# Substitutions in a nanobody modelled against auracyanin-B

The starting design was a 115-residue nanobody set against the plastocyanin-like domain of auracyanin-B, a blue copper protein from Chloroflexus aurantiacus. All structures and outcomes here were predicted by computation, and experiments might show otherwise.

Target sequence: AQTVEVRAAPDALAFAQTSLSLPANTVVRLDFVNQNNLGVQHNWVLVNGGDDVAAAVNTAAQNNADALFVPPPDTPNALAWTAMLNAGESGSVTFRTPAPGTYLYICTFPGHYLAGMKGTLTVTP

Starting design: QLQLVESGGGLVQAGGSMRLSCAASRNIAGFLMGWHRQAPGKQRELVAKIEGGKTFYADSVKGRFTISRDNTKNTVYLQMNSLKVEDTAVYYCAALDFTKGKFYWGQGTQVTVSS

Structure prediction before any mutation:
């Protein structure tokens, strides 16, 4: 399986990588490293589309406080996600990349997506 | 509680400039400060944010808008230059307590850009 790492930005409410490229229909392990100096929780959530889809997934996650605002497993268009991680923690998710196209990944901790915490996954043919 | 009050909005011709101000009721250190806007029939979108001297701008406003803050006055500013009709919106000052995930919003100030 192909491995990719994404990190939280050390001093900003952001992913350190805001652009990723991966081939389609490929099993990938994404390692998310939530090392930040702000003391904030983050996750990594891949969504099946752009901002309209991301907003809906984020809303579903906001209704899931008991699971630390991770999207419920049956959330439409939530393709892959890590657990919610404390500062200094790392986590991973293994998934099959979707069809070629452009997809957002976001943080679903309250407020972070709306404040711009997102990136773009380009899936190549 | 944190209260935010926007001022400086109004009517401006396309190509013109306008400066928005946001006065906070207390010290804004420790908050992610930003400006969001909502045009009629659209969702509220992030326009600019500032944290620890670093700034971010939406692609639609890069090179035209500048966010700044004066912590001694608990005030955040948005300088808007080369305004376009599509910049017409209600502009909201926002503060995010990012460790607790809580936004504080102002009441908004209308910016109308006429052709």
């Amino acid at each position: 399986a192909q491995t990719v790492e994404v990190r939280a930005a050390p001093d900003a409410l952001a992913f350190a990588q805001t652009s990723l490229s991966l081939p389609a229909n490929t099993v990938v392990r994404l390692d998310f490293v939530n090392q930040n100096n702000l003391g904030v929780q983050h996750n990594w959530v891949l969504v099946n589309g752009g901002d309209d889809v991301a907003a809906a997934v984020n809303t579903a996650a906001q209704n899931n406080a008991d699971a630390l605002f991770v999207p419920p497993p049956d959330t439409p268009n939530a393709l892959a996600w890590t657990a919610m991680l404390n500062a200094g923690e790392s986590g991973s998710v293994t998934f099959r990349t979707p069809a070629p196209g452009t997809y957002l990944y976001i943080c679903t901790f309250p407020g972070h997506y709306l404040a711009g915490m997102k990136g773009t996954l380009t899936v190549t043919p | 509680q944190l209260q935010l009050v926007e001022s400086g909005g109004g009517l401006v011709q396309a190509g013109g400039s306008m400066r928005l101000s946001c006065a906070a009721s207390r010290n804004i250190a420790g908050f992610l400060m930003g400006w969001h806007r909502q045009a009629p029939g659209k969702q509220r979108e992030l326009v600019a944010k500032i944290e620890g001297g670093k700034t971010f701008y939406a692609d639609s406003v890069k090179g035209r808008f500048t966010i700044s803050r004066d912590n001694t006055k608990n005030t955040v500013y948005l300088q808007m230059n080369s305004l376009k009709v599509e910049d017409t919106a209600v502009y909201y000052c926002a503060a995010l307590d990012f460790t607790k995930g809580k936004f504080y919003w102002g009441q908004g100030t209308q910016v109308t850009v006429s052709s």

Residues are numbered sequentially along each chain, without an antibody numbering scheme. All three of the binder's complementarity-determining loops (CDRs) met the target's Leu13: Leu32 of CDR1 and Phe98 of CDR3 packed against it, while Lys49 and Glu51 of CDR2 hydrogen-bonded to its backbone. The binder's Leu96 and Phe103, with framework residues His36 and Trp105, covered a neighbouring target patch formed by Gly111, Leu114 and Ala115.

Each variant was made from, and compared with, the best design so far, called the incumbent.

## F98Y and T99K

In CDR3, Phe98 lay against target Leu13, Leu38 and Val40, its backbone hydrogen-bonded to target His112. Thr99 only brushed the nearby target loops. With both replaced, predicted binding stayed put, and the incumbent remained. Tyr98 kept the old ring's contacts and Lys99 met target Gly39, although binder Lys49 lost its bond to Leu13. The site apparently had room for a hydroxyl and a longer neighbour.

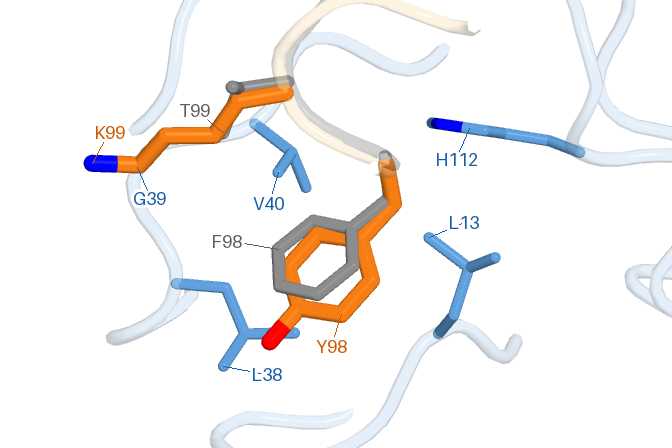
F98Y and T99K, with old side chains in gray, new ones in orange, and target Leu13, Leu38, Gly39, Val40 and His112 in blue. Throughout, dashed lines are the polar contacts of just the one model drawn; the text counts only contacts that most of the models share.

## G30I and L32I

In CDR1, Gly30 had no steady target contact, and Leu32 rested on target Leu13. The paired substitutions were predicted to be neutral for binding and were not kept. Ile30 found no partner, while Ile32 preserved the Leu13 contact, as might be expected of an equally large hydrophobic side chain.

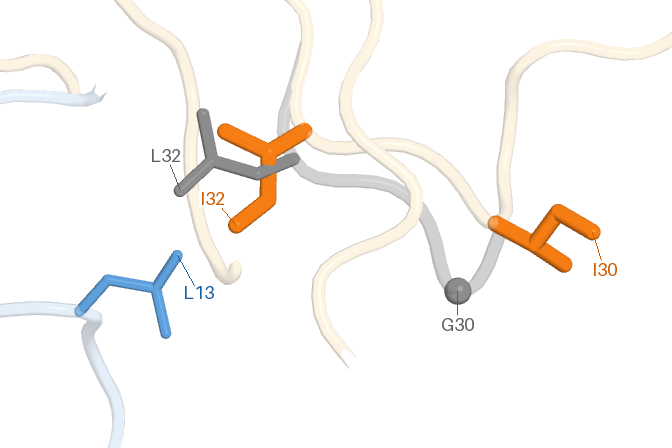
G30I and L32I, with target Leu13.

## T99A and G101S

Two CDR3 residues were changed: Thr99, which grazed target Leu38, Gly39, Val40 and Phe109, and Gly101, which grazed Phe109, Pro110 and Gly111. The outcome was a large decline in predicted binding, and the variant could not be placed reliably on the target. Threonine's branching or glycine's backbone freedom may have shaped the loop, but the effects could not be separated.

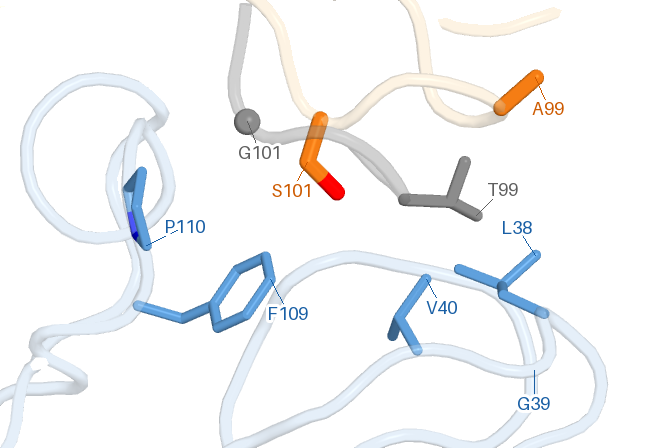
T99A and G101S, with target Leu38, Gly39, Val40, Phe109 and Pro110.

## G30N

The binder's Gly30, which lacked a target partner, became asparagine. Computed binding seemed slightly weaker than the incumbent's. Asn30 made no steady contact either. Binder Leu32 gained target Ala115, but His36 lost target Leu114, and Phe98 lost target Val40 and His112, suggesting an indirect shift in how the nanobody sat.

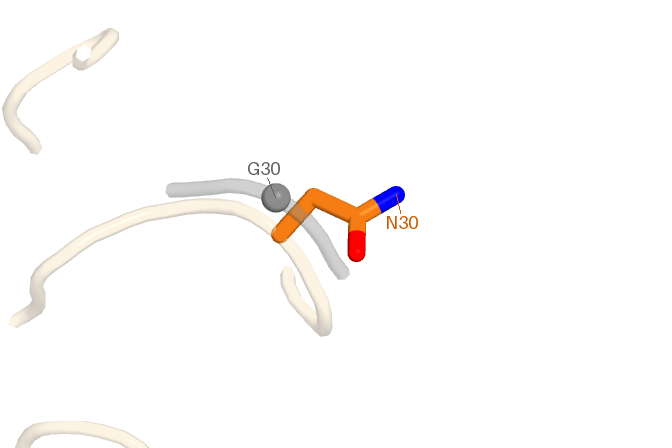
G30N, with no target residue near enough to draw.

## L96V

Leu96 of CDR3 lay against target Gly111. When valine was introduced, predicted binding was essentially unchanged, and leucine was retained. The shorter Val96 only skimmed target Leu13 and Ala115. Binder His36 and Trp105 lost target Leu114, and Phe98 lost its hydrogen bond, while Leu32 gained target Ala115. The contacts did not explain why these losses cost so little.

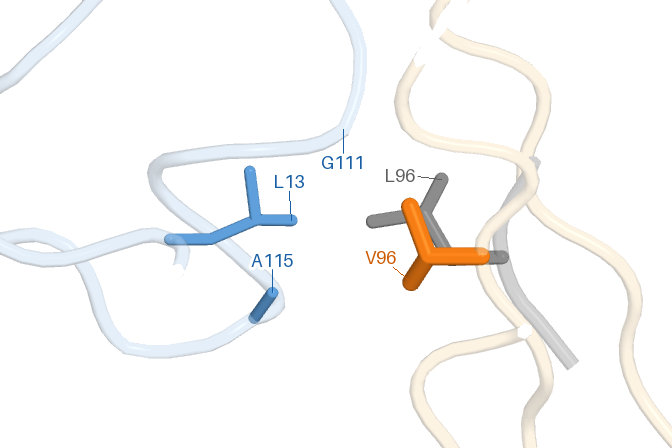
L96V, with target Leu13, Gly111 and Ala115.

## K49S

Lys49 of CDR2 hydrogen-bonded to the target backbone at Leu13 and Ala115. With serine in its place, predicted binding fell sharply, and no dependable binding orientation emerged. Lysine can offer its amino group to backbone carbonyls from a distance that serine probably could not span.

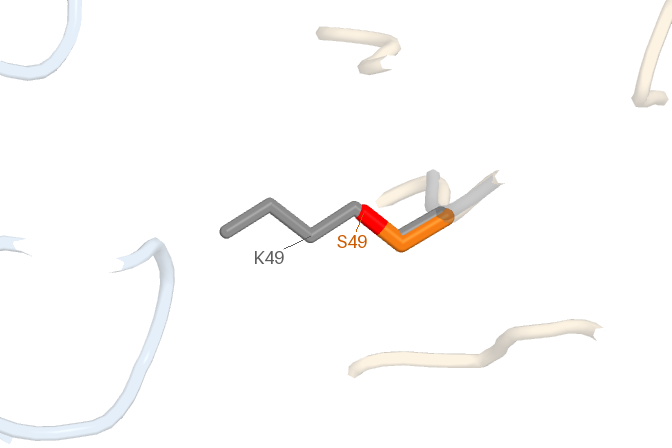
K49S, with the old binder laid onto the new pose and no target residue near enough to draw.

## G30D and T99G

This variant put a charge at the binder's noncontacting Gly30 and removed the side chain of Thr99, which lightly touched the target around Gly39. The pair was predicted to be strongly detrimental, leaving the binder's placement uncertain. Glycine may have loosened CDR3, though neither substitution was tested alone.

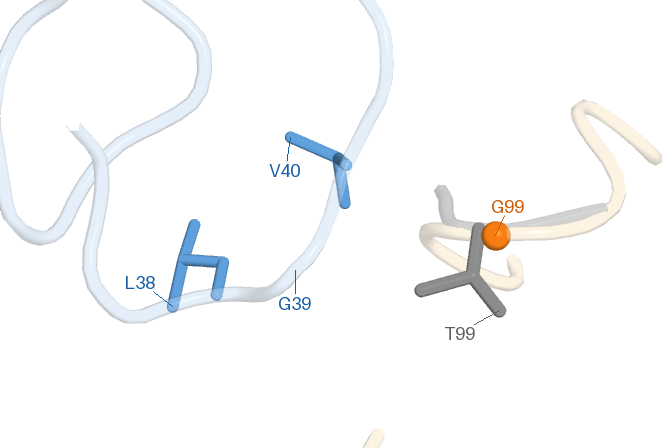
T99G, with target Leu38, Gly39 and Val40.

## L32W

The binder's Leu32, resting on target Leu13, was enlarged to tryptophan. The result was an improvement in predicted binding, and this variant became the incumbent. Trp32 reached both Leu13 and Ala115 of the target, so its broad indole ring plausibly bridged the two nonpolar patches better than leucine or isoleucine had.

Elsewhere, binder His36 traded packing against target Leu114 for a hydrogen bond to its backbone, and framework Gln43 reached target Asp52. Binder Phe98 lost its contacts with target Val40 and His112.

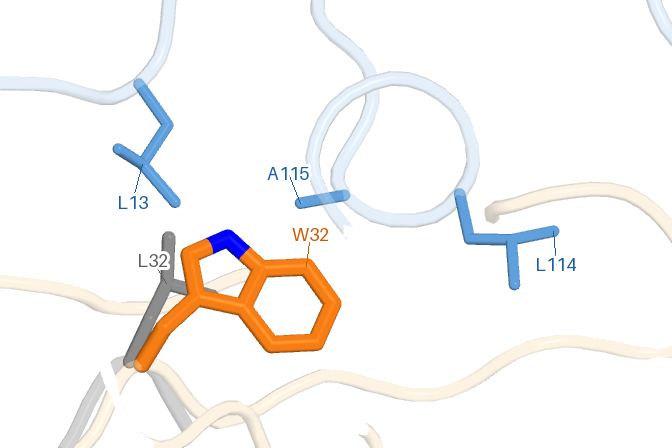
L32W, with target Leu13, Leu114 and Ala115.

## F31L

Phe31 of CDR1 had no steady contact with the target. Modelled binding for the leucine variant was weaker than for the incumbent. Leu31 had no partner either. Binder His36 and Phe98 gained packing, while Gln43 lost target Asp52 and Leu96 lost target Gly111. The phenyl ring may have supported the loop that presented Trp32.

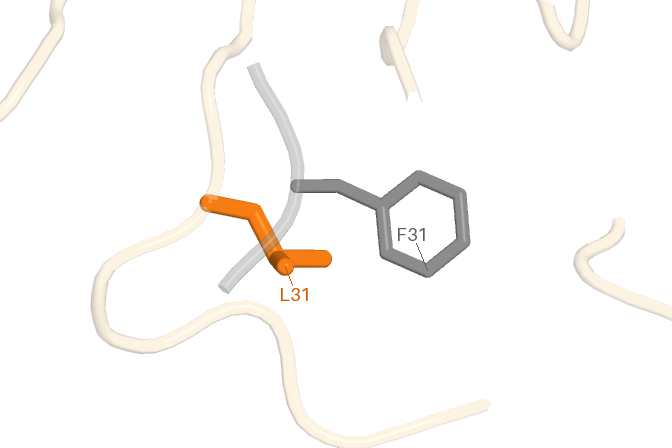
F31L, with no target residue near enough to draw.

## M33V and G53D

Neither Met33 of CDR1 nor Gly53 of CDR2 consistently touched the target. When both substitutions were introduced, predicted binding weakened. The new residues also stayed out of contact. Binder Trp32 gained a hydrogen bond to the backbone of target Ala115, but Leu96 lost target Leu13 and Gly111. Either substitution could have altered the binder's internal packing or loop shape.

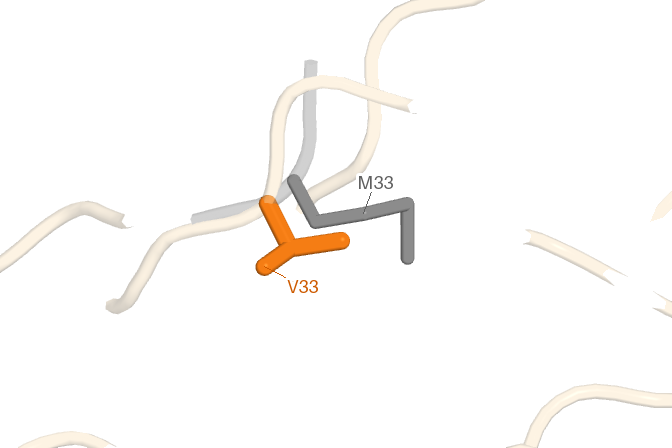
M33V, with no target residue near enough to draw.

## L96Y

In this incumbent, Leu96 touched both Leu13 and Gly111 of the target. With tyrosine there, predicted binding held level, and the substitution was not adopted. Tyr96 kept both contacts, packed against and hydrogen-bonded to target His112, and bonded to the backbone of target Pro110. Meanwhile, binder Gln43 and Trp105 lost target Asp52 and Leu114, respectively, which may have cancelled the local gains.

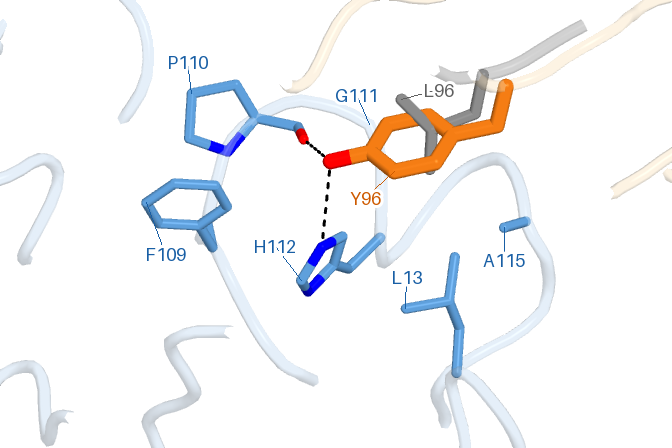
L96Y, with target Leu13, Phe109, Pro110, Gly111, His112 and Ala115.

## F103Q

Phe103 of CDR3 covered target Gly111, Leu114 and Ala115. Its replacement by glutamine was predicted to be detrimental. Gln103 retained only Gly111, and binder Trp105 also lost Leu114, although Phe98 regained target Val40. A flexible polar amide was probably a poor cover for this nonpolar surface.

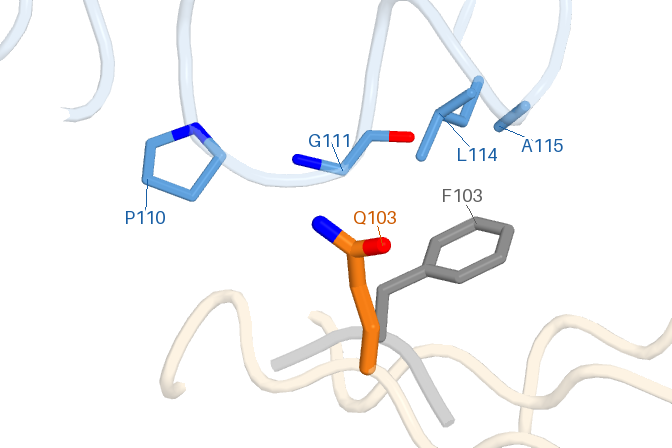
F103Q, with target Pro110, Gly111, Leu114 and Ala115.

## G30D and F98V

The binder's Gly30, still without a partner, became aspartate, and Phe98, now packed only against target Leu13, became valine. The outcome was better predicted binding, and both substitutions passed into a new incumbent. Asp30 made no steady contact. Val98 kept Leu13 and recovered both the packing against target Val40 and the backbone hydrogen bond to target His112. With Trp32 present, a compact side chain may have let CDR3 settle closer, although this variant alone could not apportion the credit.

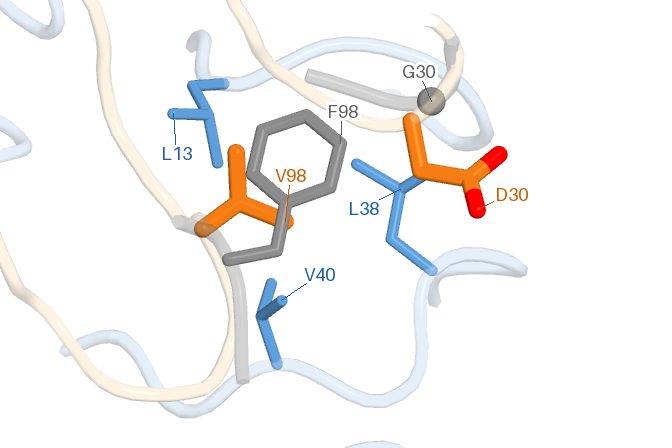
F98V and G30D, with target Leu13, Leu38 and Val40.

## K49F

The binder's Lys49, still bonded to the backbone of target Leu13 and Ala115, became phenylalanine. Predicted binding was far weaker than the incumbent's. The nanobody adopted a different pose, with Phe49 against target Leu13 and Gly111. Since neither a short polar residue nor a large nonpolar one had served, this position seemed to need both reach and a hydrogen-bond donor.

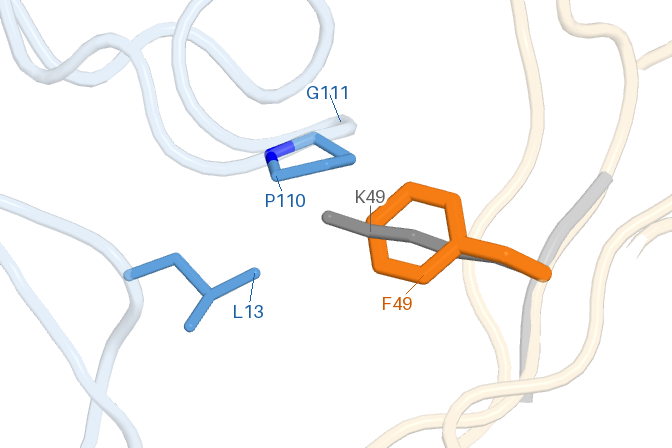
K49F, with the old binder laid onto the new pose and target Leu13, Pro110 and Gly111 drawn.

## V98F

The binder's Val98 contacted target Leu13, Val40 and His112. When phenylalanine was restored, with Asp30 left in place, predicted binding weakened slightly. Phe98 kept only Leu13, and binder Glu51 stopped packing against that residue, although Gln43 gained target Asp51 and Phe56 gained target Ala12. This reversal isolated position 98 and indicated a small advantage for valine, which was retained.

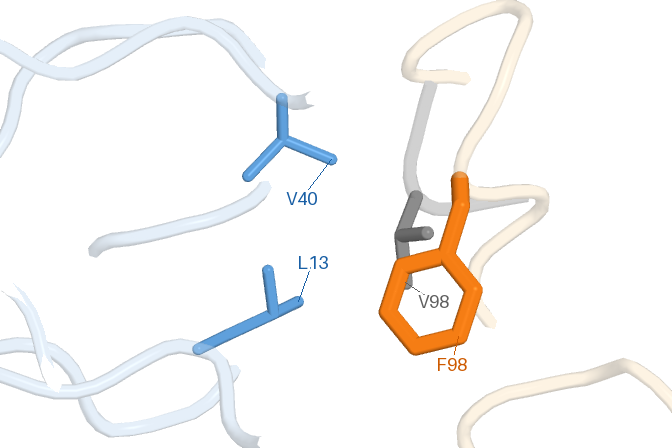
V98F, with target Leu13 and Val40.

## E51H

Glu51 of CDR2 lay against target Ala12 and Leu13 and hydrogen-bonded to the latter's backbone. With histidine there, predicted binding went up, and the variant became the incumbent. His51 gave up those contacts and packed against target Leu38 instead. A largely uncharged ring may have suited this leucine-rich surface better than a carboxylate, which is costly to withdraw from water.

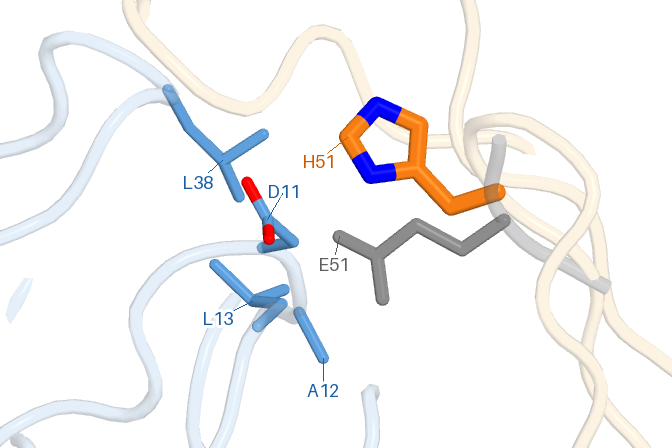
E51H, with target Asp11, Ala12, Leu13 and Leu38.

## K49S and T99A

The binder's Lys49 now bonded to the backbone of target Ala115, and Thr99 rested on target Val40. Shortening both was predicted to be severely detrimental, and no reliable arrangement of the complex was found. K49S alone had been similarly damaging earlier, so the result said little about T99A.

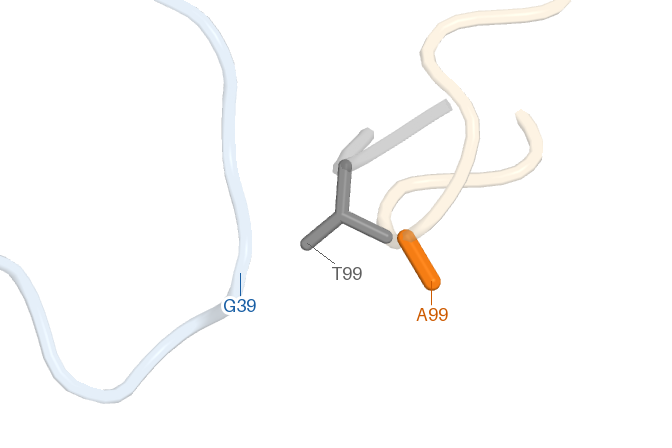
T99A near target Gly39, with the old binder laid onto the new pose.

## F103L

The binder's Phe103, still covering target Gly111, Leu114 and Ala115, was changed to leucine. There was no appreciable change in predicted binding, and the incumbent stood. Leu103 made only glancing contact with Gly111 and Leu114. Set beside the glutamine variant, this suggested that nonpolar character mattered more here than an aromatic ring.

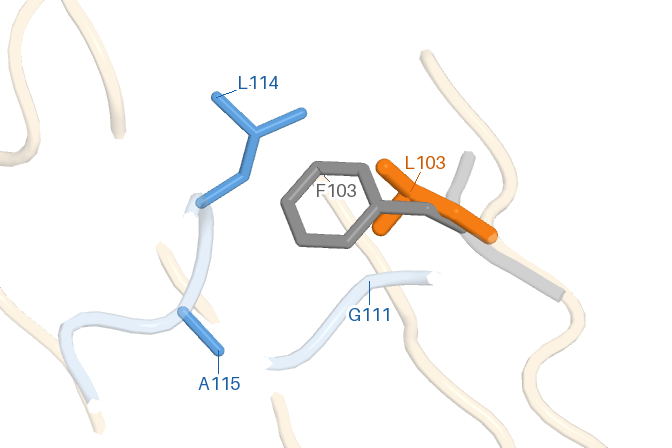
F103L, with target Gly111, Leu114 and Ala115.

## The design carrying G30D, L32W, E51H and F98V

The last incumbent was the best design overall. It was predicted to bind far better than the starting nanobody, and its interface was modelled with confidence.

Final design: QLQLVESGGGLVQAGGSMRLSCAASRNIADFWMGWHRQAPGKQRELVAKIHGGKTFYADSVKGRFTISRDNTKNTVYLQMNSLKVEDTAVYYCAALDVTKGKFYWGQGTQVTVSS

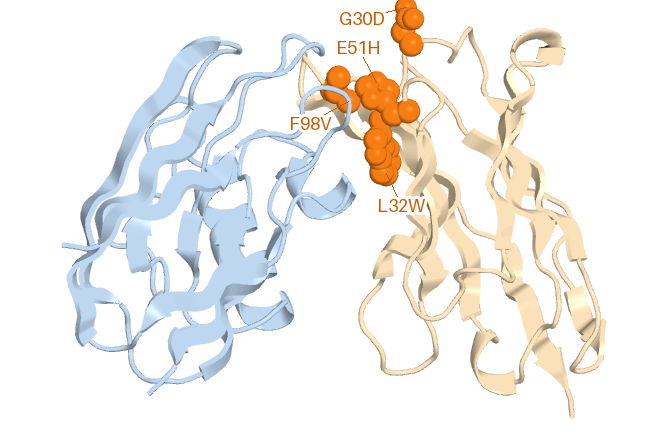
The whole final complex, with the target in pale blue, the binder in pale orange, and side chains that differ from the start as orange spheres.

The predictions favoured a binder that covered the target's nonpolar side chains while hydrogen-bonding to its exposed backbone. At the centre, they preferred a broad aromatic residue, Trp32, across target Leu13 and Ala115, and a long donor, Lys49, reaching the Ala115 backbone. Beside these, they favoured the ring of His51 against target Leu38 and, slightly, a compact Val98 against target Leu13 and Val40, with its backbone bonded to target His112.

Hydrophobic binder residues Leu96, Phe103 and Trp105 covered the target's Gly111, Leu114 and Ala115, with some latitude in size at positions 96 and 103. Binder Thr99 lay on target Val40, and His36 bonded to the backbone of target Leu114. Binder Gln43 and Lys54 met target Asp52 and Asp11, respectively.

The predictions argued most strongly against replacing the binder's Lys49, and also against polar glutamine at position 103. They suggested caution in shrinking Thr99, although that was only ever tried alongside other substitutions. They also favoured keeping Phe31 and the pair Met33 and Gly53, binder residues that appeared to matter without steadily touching the target.